# Minibinder variants against DNA-3-methyladenine glycosylase II

The target is DNA-3-methyladenine glycosylase II from Coriobacteriia, possibly a single domain of it.

Target sequence: MKYIGDLEYSRPESAFHSLAHSIIEQMLSMKAGRAIESRLRELCDGDYTPECIAGIPAENIKSCGMSFRKVQSLKTLAEYALANDLESLAELPDEDVYKTLVQLPGIGKWTCDMFLLFYLGRPDILPVEDGALRQAFEWLYGAPIVSKEVQAVVCSLWRPYSSTAVRYLYRALNTGLVKEFAQPEMLWS

Starting binder: EREREREREREREFLRYLYDLRIEILKTVKVRKKYPNNKKYTKKKLKKAKKKAAKYVKKYSKVLN

Modelled complex:
């Protein structure tokens, strides 16, 4: 659940790459996801474009190490990208981006949150379903973000700029502070 | 190297402000559980912390973006 850190410092090449990256990395370690993505880039002569993903037989993509379900999600995304300008999603409010993308198989709230947070740079995204956020939040506050009471308080404190707090929590995790310091107050001793 | 150290210092400063909100978060969660129908009281206790958080979020949004 640490694949998000690379997106925080390195913006994806396109909306398609951002969404495809998230599909590939679902339920995988960062290392496993990167290995699969590297093989997919090699299969597509260095860059997996919507044209390549839509045109290559599903079996060839599966051989990169993906489940058949992920392959179908990628192909559906590629076909959507060929018929629609994914970059135009940047002009929609957050809720309309969610409505549009969740209609695609294999794209749920988590994938939309990562897209809005890291690719579109939206200021008020709180991806409470994300395991990395849950880990860093519990480290910092000693309380689970999945609690509705905690969420209600956090929303009232962080909105309308939740994304900045989220990004700094991801940085604390990705730079090793959460692992190195069992309690956050040790950072200031 | 010096740019990296300054960035790490800013990150720790922002984490400190997020951590300082911990006290208000935990206090407010307890108040909500004890007085579930008094949303005005909960909102009042959060007002100062919300202003502080918003100021810091704006400051550090420029650094990350």
């Amino acid at each position: 659940m640490k694949y998000i850190g690379d997106l925080e410092y390195s913006r994806p090449e396109s909306a398609f790459h951002s969404l495809a990256h998230s599909i590939i990395e679902q339920m995988l370690s960062m290392k496993a996801g990167r290995a699969i993505e590297s093989r997919l880039r090699e299969l597509c002569d260095g860059d997996y474009t919507p044209e390549c993903i839509a045109g290559i037989p599903a079996e060839n993509i599966k051989s990169c190490g993906m489940s058949f379900r992920k392959v179908q999600s990628l192909k559906t995304l590629a076909e959507y990208a060929l018929a629609n300008d994914l970059e135009s999603l940047a002009e929609l409010p957050d809720e309309d981006v969610y409505k549009t993308l969740v209609q695609l198989p294999g794209i749920g709230k988590w994938t939309c949150d990562m897209f809005l947070l890291f690719y579109l740079g939206r200021p008020d995204i709180l991806p409470v379903e994300d395991g990395a956020l849950r880990q860093a939040f519990e480290w910092l506050y000693g309380a689970p973000i999945v609690s509705k009471e905690v969420q209600a308080v956090v929303c009232s404190l962080w909105r309308p700029y939740s994304s900045t707090a989220v990004r700094y929590l991801y940085r604390a995790l990705n730079t090793g502070l959460v692992k190195e310091f069992a309690q956050p107050e040790m950072l200031w001793s | 190297e010096r740019e990296r150290e300054r960035e790490r210092e800013r990150e720790r400063e922002f984490l400190r402000y997020l951590y300082d909100l911990r006290i208000e978060i935990l206090k407010t969660v307890k108040v909500r559980k004890k007085y579930p129908n008094n949303k005005k009281y909960t909102k009042k206790k959060l007002k100062k912390a919300k202003k502080k958080a918003a100021k810091y979020v704006k400051k550090y949004s420029k650094v990350l973006n």

All structures and binding effects here are model predictions, so experiments might show something different.

## Hydrophobic positions on both helices

The L26F variant gets a predicted verdict of inconsequential. Binder L26, in helix 1, only grazes target Y141 and A143. Phenylalanine offers more surface for reaching them, but the variant cannot be placed reliably on the target, so what the ring does is unknown. The starting design stays the baseline.

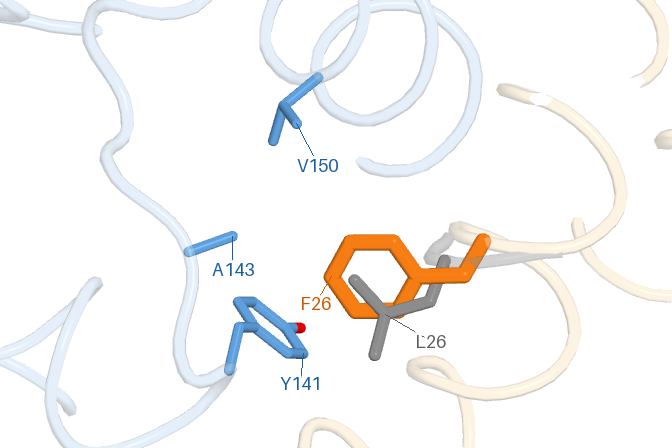
L26F beside target Y141, A143 and V150, with the old side chain gray, the new one orange and target residues blue. Dashes in these pictures mark polar contacts in a single prediction; the description keeps to bonds found in a majority of the models.

Honestly, the Y60F variant looks like a wash in the model. Binder Y60, in helix 2, rests against target Y168, and F60 does the same. The swap removes only a hydroxyl, which suggests that the ring supplies this contact. The baseline keeps Y60.

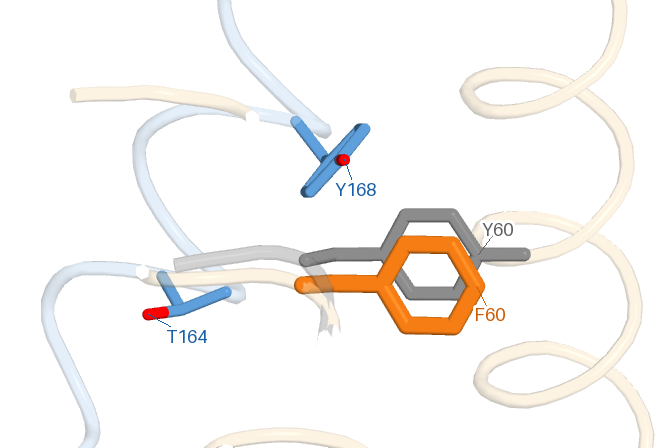
Y60F with target T164 and Y168.

L15F may weaken predicted binding relative to the baseline. Binder L15, in helix 1, sits against the small target residue A172, while the F15 variant has no dependable placement. A rigid ring may be too bulky for a space that suits leucine, though no contact confirms this. L15 stays.

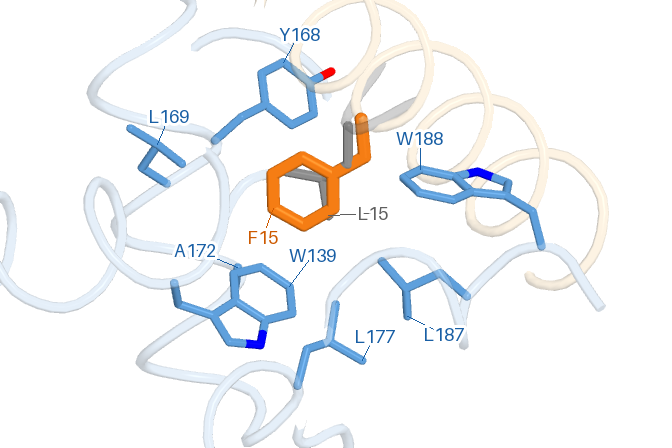
L15F among target residues including Y168, L169, A172, L177 and W188.

## Around the arginines of helix 1

R22L/A49R is likely a setback, going by the prediction. Binder R22 lies against target Y141 and hydrogen bonds to its backbone, while binder A49, in helix 2, just brushes target L157. Leucine's side chain cannot make that bond, and arginine at 49 brings bulk and charge toward a hydrophobic residue. Either could hurt, and the variant's pose is too uncertain to tell. Neither swap is kept.

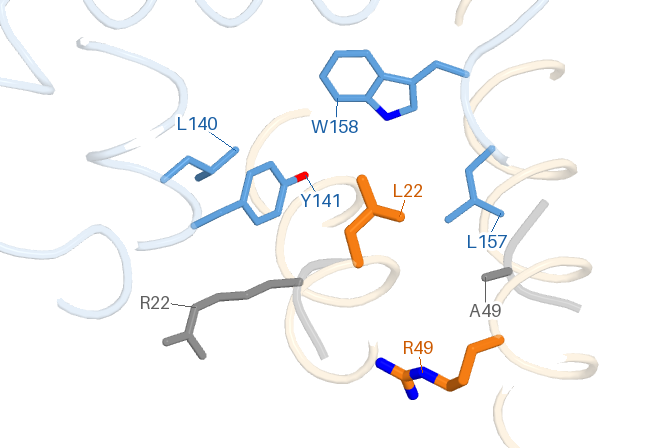
R22L/A49R with target L140, Y141, L157 and W158.

Against the baseline, R16E/K33D is predicted to give a poorer binder. Binder R16 leans on target W188, and binder K33, farther along helix 1, on target E149. The new contacts cannot be read reliably, but both swaps replace a long positive side chain with a shorter acid. Glutamate probably suits the tryptophan ring less well, and aspartate may repel target E149. Both are dropped.

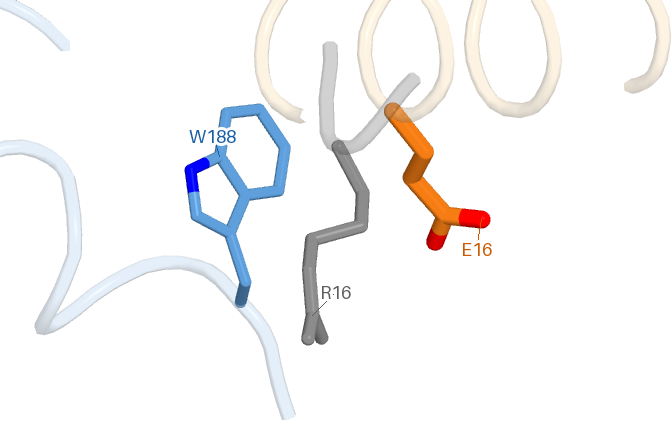
R16E beside target W188.

With L15F/N65Q, the binder is expected to grip the target worse. Binder L15 meets target A172, whereas N65, at the binder's tail, hardly reaches target R167. The variant finds no convincing pose. Since L15F is already unfavorable alone, it could account for the loss, leaving the effect of N65Q unresolved. The baseline is unchanged.

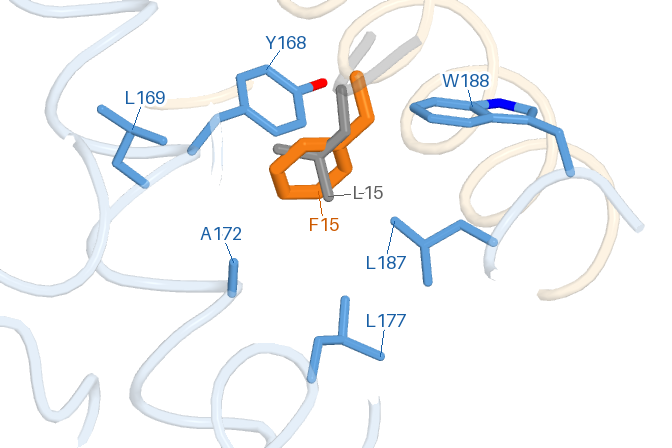
L15F with target Y168, L169, A172, L177, L187 and W188.

For the R16V variant, the computed verdict is detrimental. Binder R16 contacts target W188, and no trustworthy pose shows where valine ends up. Arginine can lay its long chain and flat, charged tip along an aromatic ring, while valine is short and less comfortable in a helix. Lost reach or lost positive charge would fit both this result and the earlier variant containing R16E. R16 stays.

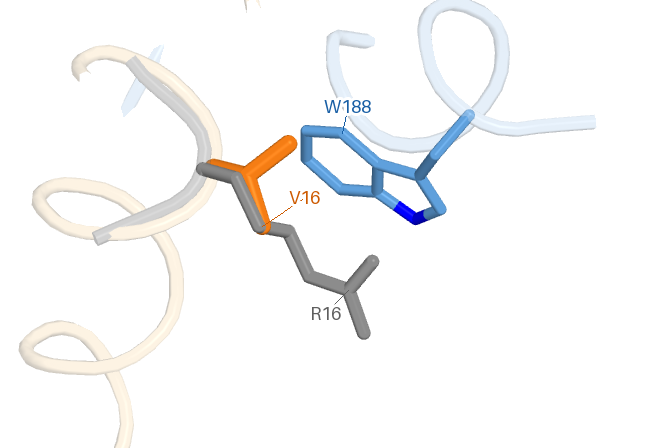
R16V beside target W188.

## Position 26 and the interface margins

Honestly, E7I/L26F looks like a wash in the prediction. Binder E7, early in helix 1, has no consistent partner on the target, and binder L26 only skims target Y141 and A143. The variant's placement is uncertain, so the contacts cannot explain why extra hydrophobic surface changes so little. Neither swap is carried forward.

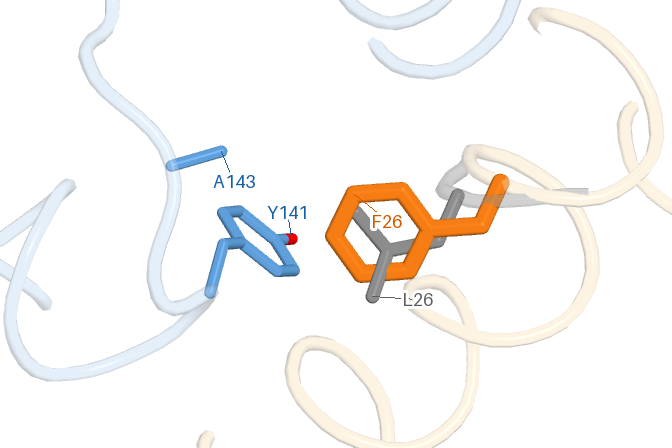
L26F near target Y141 and A143.

L26F/A53V may make the binder far more potent than the baseline, according to the model. Binder F26 now settles against target A143, which leucine only grazed. Binder V53, in helix 2, touches target L157 as lightly as alanine did. Elsewhere, binder I25 gains target V154, binder A54 gains target Y161, and binder K50 trades its contact with target S156 for a hydrogen bond to the backbone of target R159.

L26F alone makes no clear difference, so A53V appears to matter, by itself or in concert with the ring. Perhaps the added bulk shifts how both helices sit. This variant becomes the baseline.

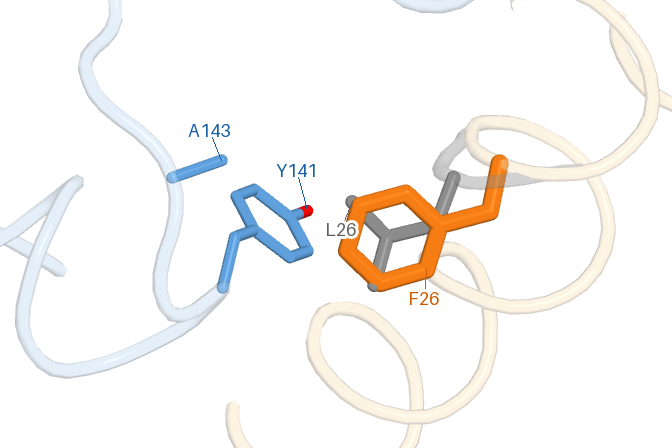
L26F with target Y141 and A143.

I23P/Y56L is likely a large setback for predicted binding. Neither binder position engages the target steadily, before or after. Yet binder I25 loses target V154, and binder V29 and K33 lose target E149, although binder R22 gains a hydrogen bond to the backbone of target Y141. Proline lacks the amide hydrogen that a helix relies on, so a distorted helix 1 is a plausible cause. Y56L may contribute too, and both are discarded.

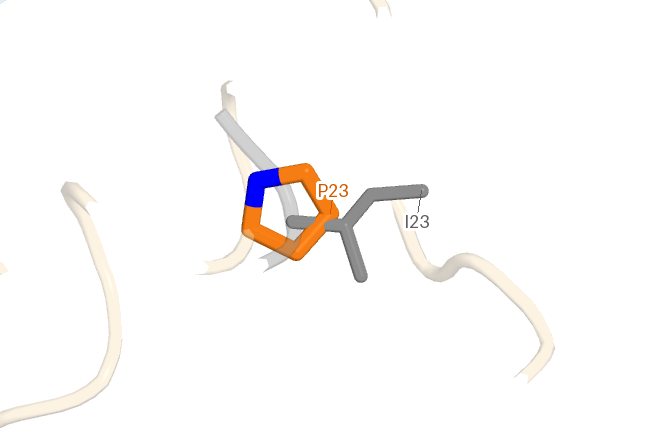
I23P, with no target residue close enough to be drawn.

Against the baseline, T42Q is predicted to give a far better binder. Position 42, in binder helix 2, makes no lasting contact with the target as either residue. The changes lie elsewhere: binder E7 gains a hydrogen bond to target Y168, binder L18 reaches target W158, and binder F26 reaches target F137. Meanwhile, binder L15 loses target Y168 and A172, and binder I25 loses target L157.

Glutamine favors helices more than beta-branched threonine does, so it may steady helix 2 and adjust the whole pose, but the contacts do not establish that. T42Q joins L26F/A53V in the baseline.

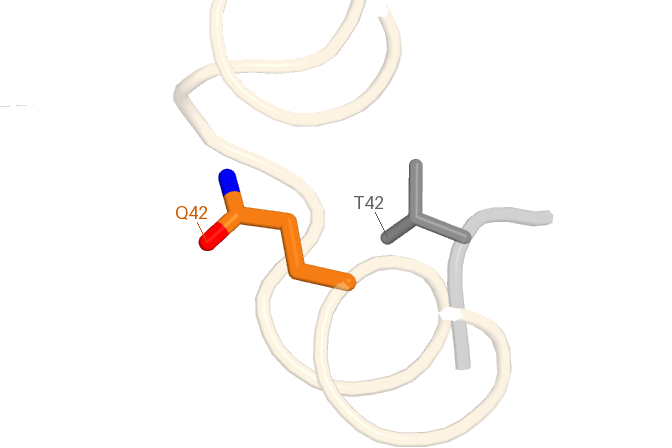
T42Q, with the old binder laid onto the new pose and no target residue close enough to be drawn.

## Side chains facing target W188, Y141 and the E149 to L157 stretch

With R12N/R32K, the modelled grip on the target is far worse. Binder R12 hydrogen bonds to target W188 through its backbone, and N12 preserves that bond. Binder R32 lies against target E149 and V153, but K32 holds neither. Lysine keeps the charge, so arginine's reach and broad tip may be what counts there, although a cost from R12N cannot be excluded. Both arginines stay.

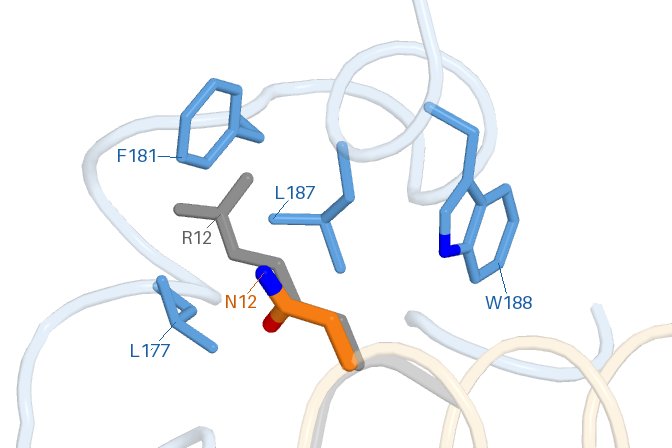
R12N with target L177, F181, L187 and W188.

The F26Y/V57T variant gets a predicted verdict of detrimental. Binder F26 nestles among target F137, Y141 and A143. Y26 keeps target Y141 and hydrogen bonds to its backbone, but loses the other two. Binder position 57 brushes target Y161 either way, and binder R12 gains a hydrogen bond to the backbone of target L187. The new bonds may not repay the lost nonpolar packing, though the two swaps are not tested separately. Neither is kept.

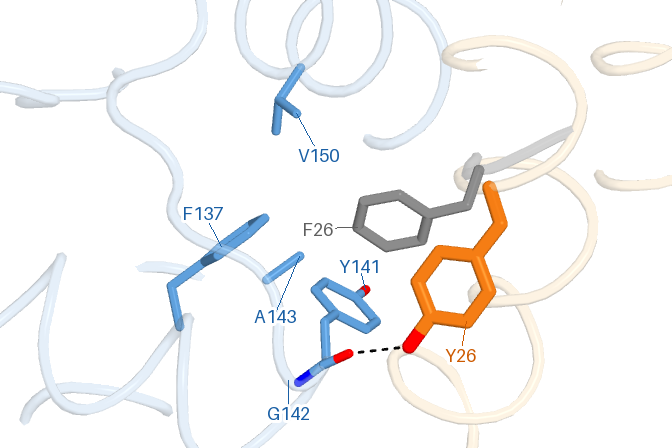
F26Y with target F137, Y141, G142, A143 and V150.

Honestly, R22E/F26L looks like a large step backward in the model. In the baseline, binder R22 and F26 both lie against target Y141, and F26 also covers target F137 and A143. The variant has no reliable pose. Shortening both side chains and reversing one charge plausibly undermines this patch, but the share of each swap is unknown. The baseline stands.

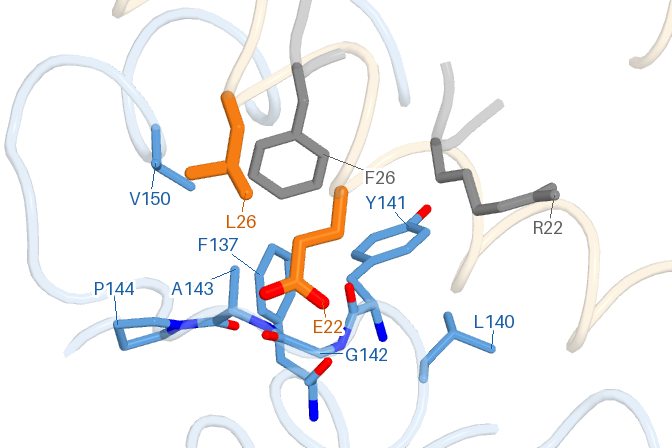
R22E/F26L laid onto the earlier design's pose, with target residues including F137, L140, Y141 and A143.

K50Y may leave the binder far less potent than the baseline, by the model's estimate. Binder K50, in helix 2, hydrogen bonds to target S156 and rests on target L157. Lysine suits this double role, with a flexible nonpolar stem and a polar tip. A stiff ring may be unable to do both, though the variant's placement is too doubtful to show it. K50 stays.

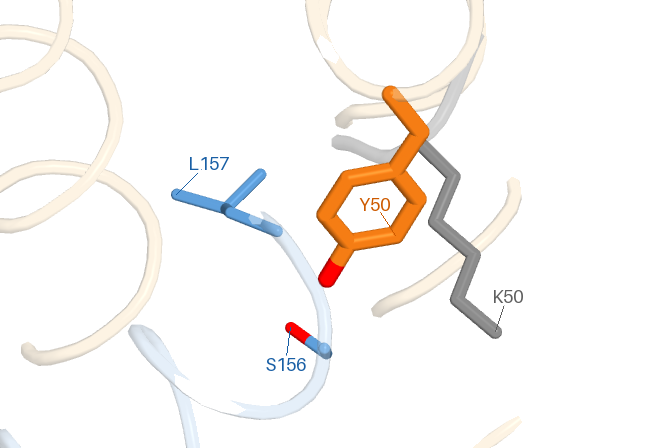
K50Y beside target S156 and L157.

Y17F/R22K is likely a major setback, as computed. Binder Y17 grazes target Y161, while F17 has no regular partner. Binder K22 keeps the contact with target Y141 and adds a hydrogen bond to its backbone. Binder I25 and Y60 gain target L157 and Y168 respectively, and binder K50 bonds to the backbone of target S156.

However, binder E7 loses its bond to target Y168, binder F26 loses target F137, and binder R32 loses target E149. The first two contacts arrived with T42Q, so the pair may partly undo that arrangement. Neither swap can be singled out, and both are dropped.

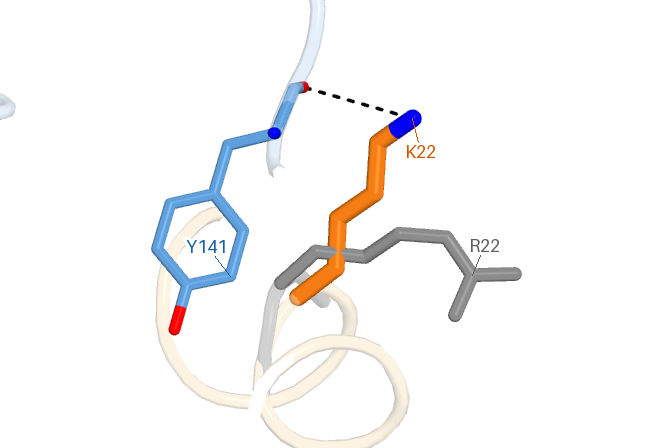
R22K beside target Y141.

## The whole interface

The best design overall carries L26F/T42Q/A53V. It is predicted to bind far better than the start, with a confidently modelled interface.

Final binder: EREREREREREREFLRYLYDLRIEIFKTVKVRKKYPNNKKYQKKKLKKAKKKVAKYVKKYSKVLN

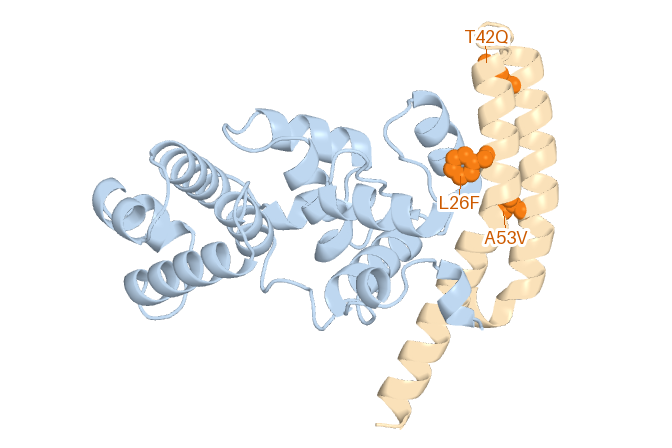
The final complex, with the target pale blue, the binder pale orange and the side chains of L26F/T42Q/A53V as orange spheres.

The predictions favor a hydrophobic face on binder helix 1. Aromatic F14 meets target T164, A165 and Y168, and aliphatic L18 meets target L140, W158 and A165. Binder Y19 lies against target W188 and hydrogen bonds to target E185. Phenylalanine at 26 covers target F137, Y141 and A143, while binder I25 and V29 gather around target V153.

Around this face, the favored side chains are long and charged: binder E7 and E11 form salt bridges with target R171, and binder R16, R22 and R32 meet target W188, Y141 and E149 respectively. On helix 2, binder L46, A49, K50 and V53 surround target L157, with K50 also bonding to target S156. Glutamine at 42 appears to help indirectly.

The predictions argue against phenylalanine at binder position 15, valine at 16 and tyrosine at 50. Less certainly, because these swaps come in pairs, they disfavor replacing binder R22 or R32, adding a hydroxyl at 26, placing acids at 16 and 33, and putting proline inside helix 1.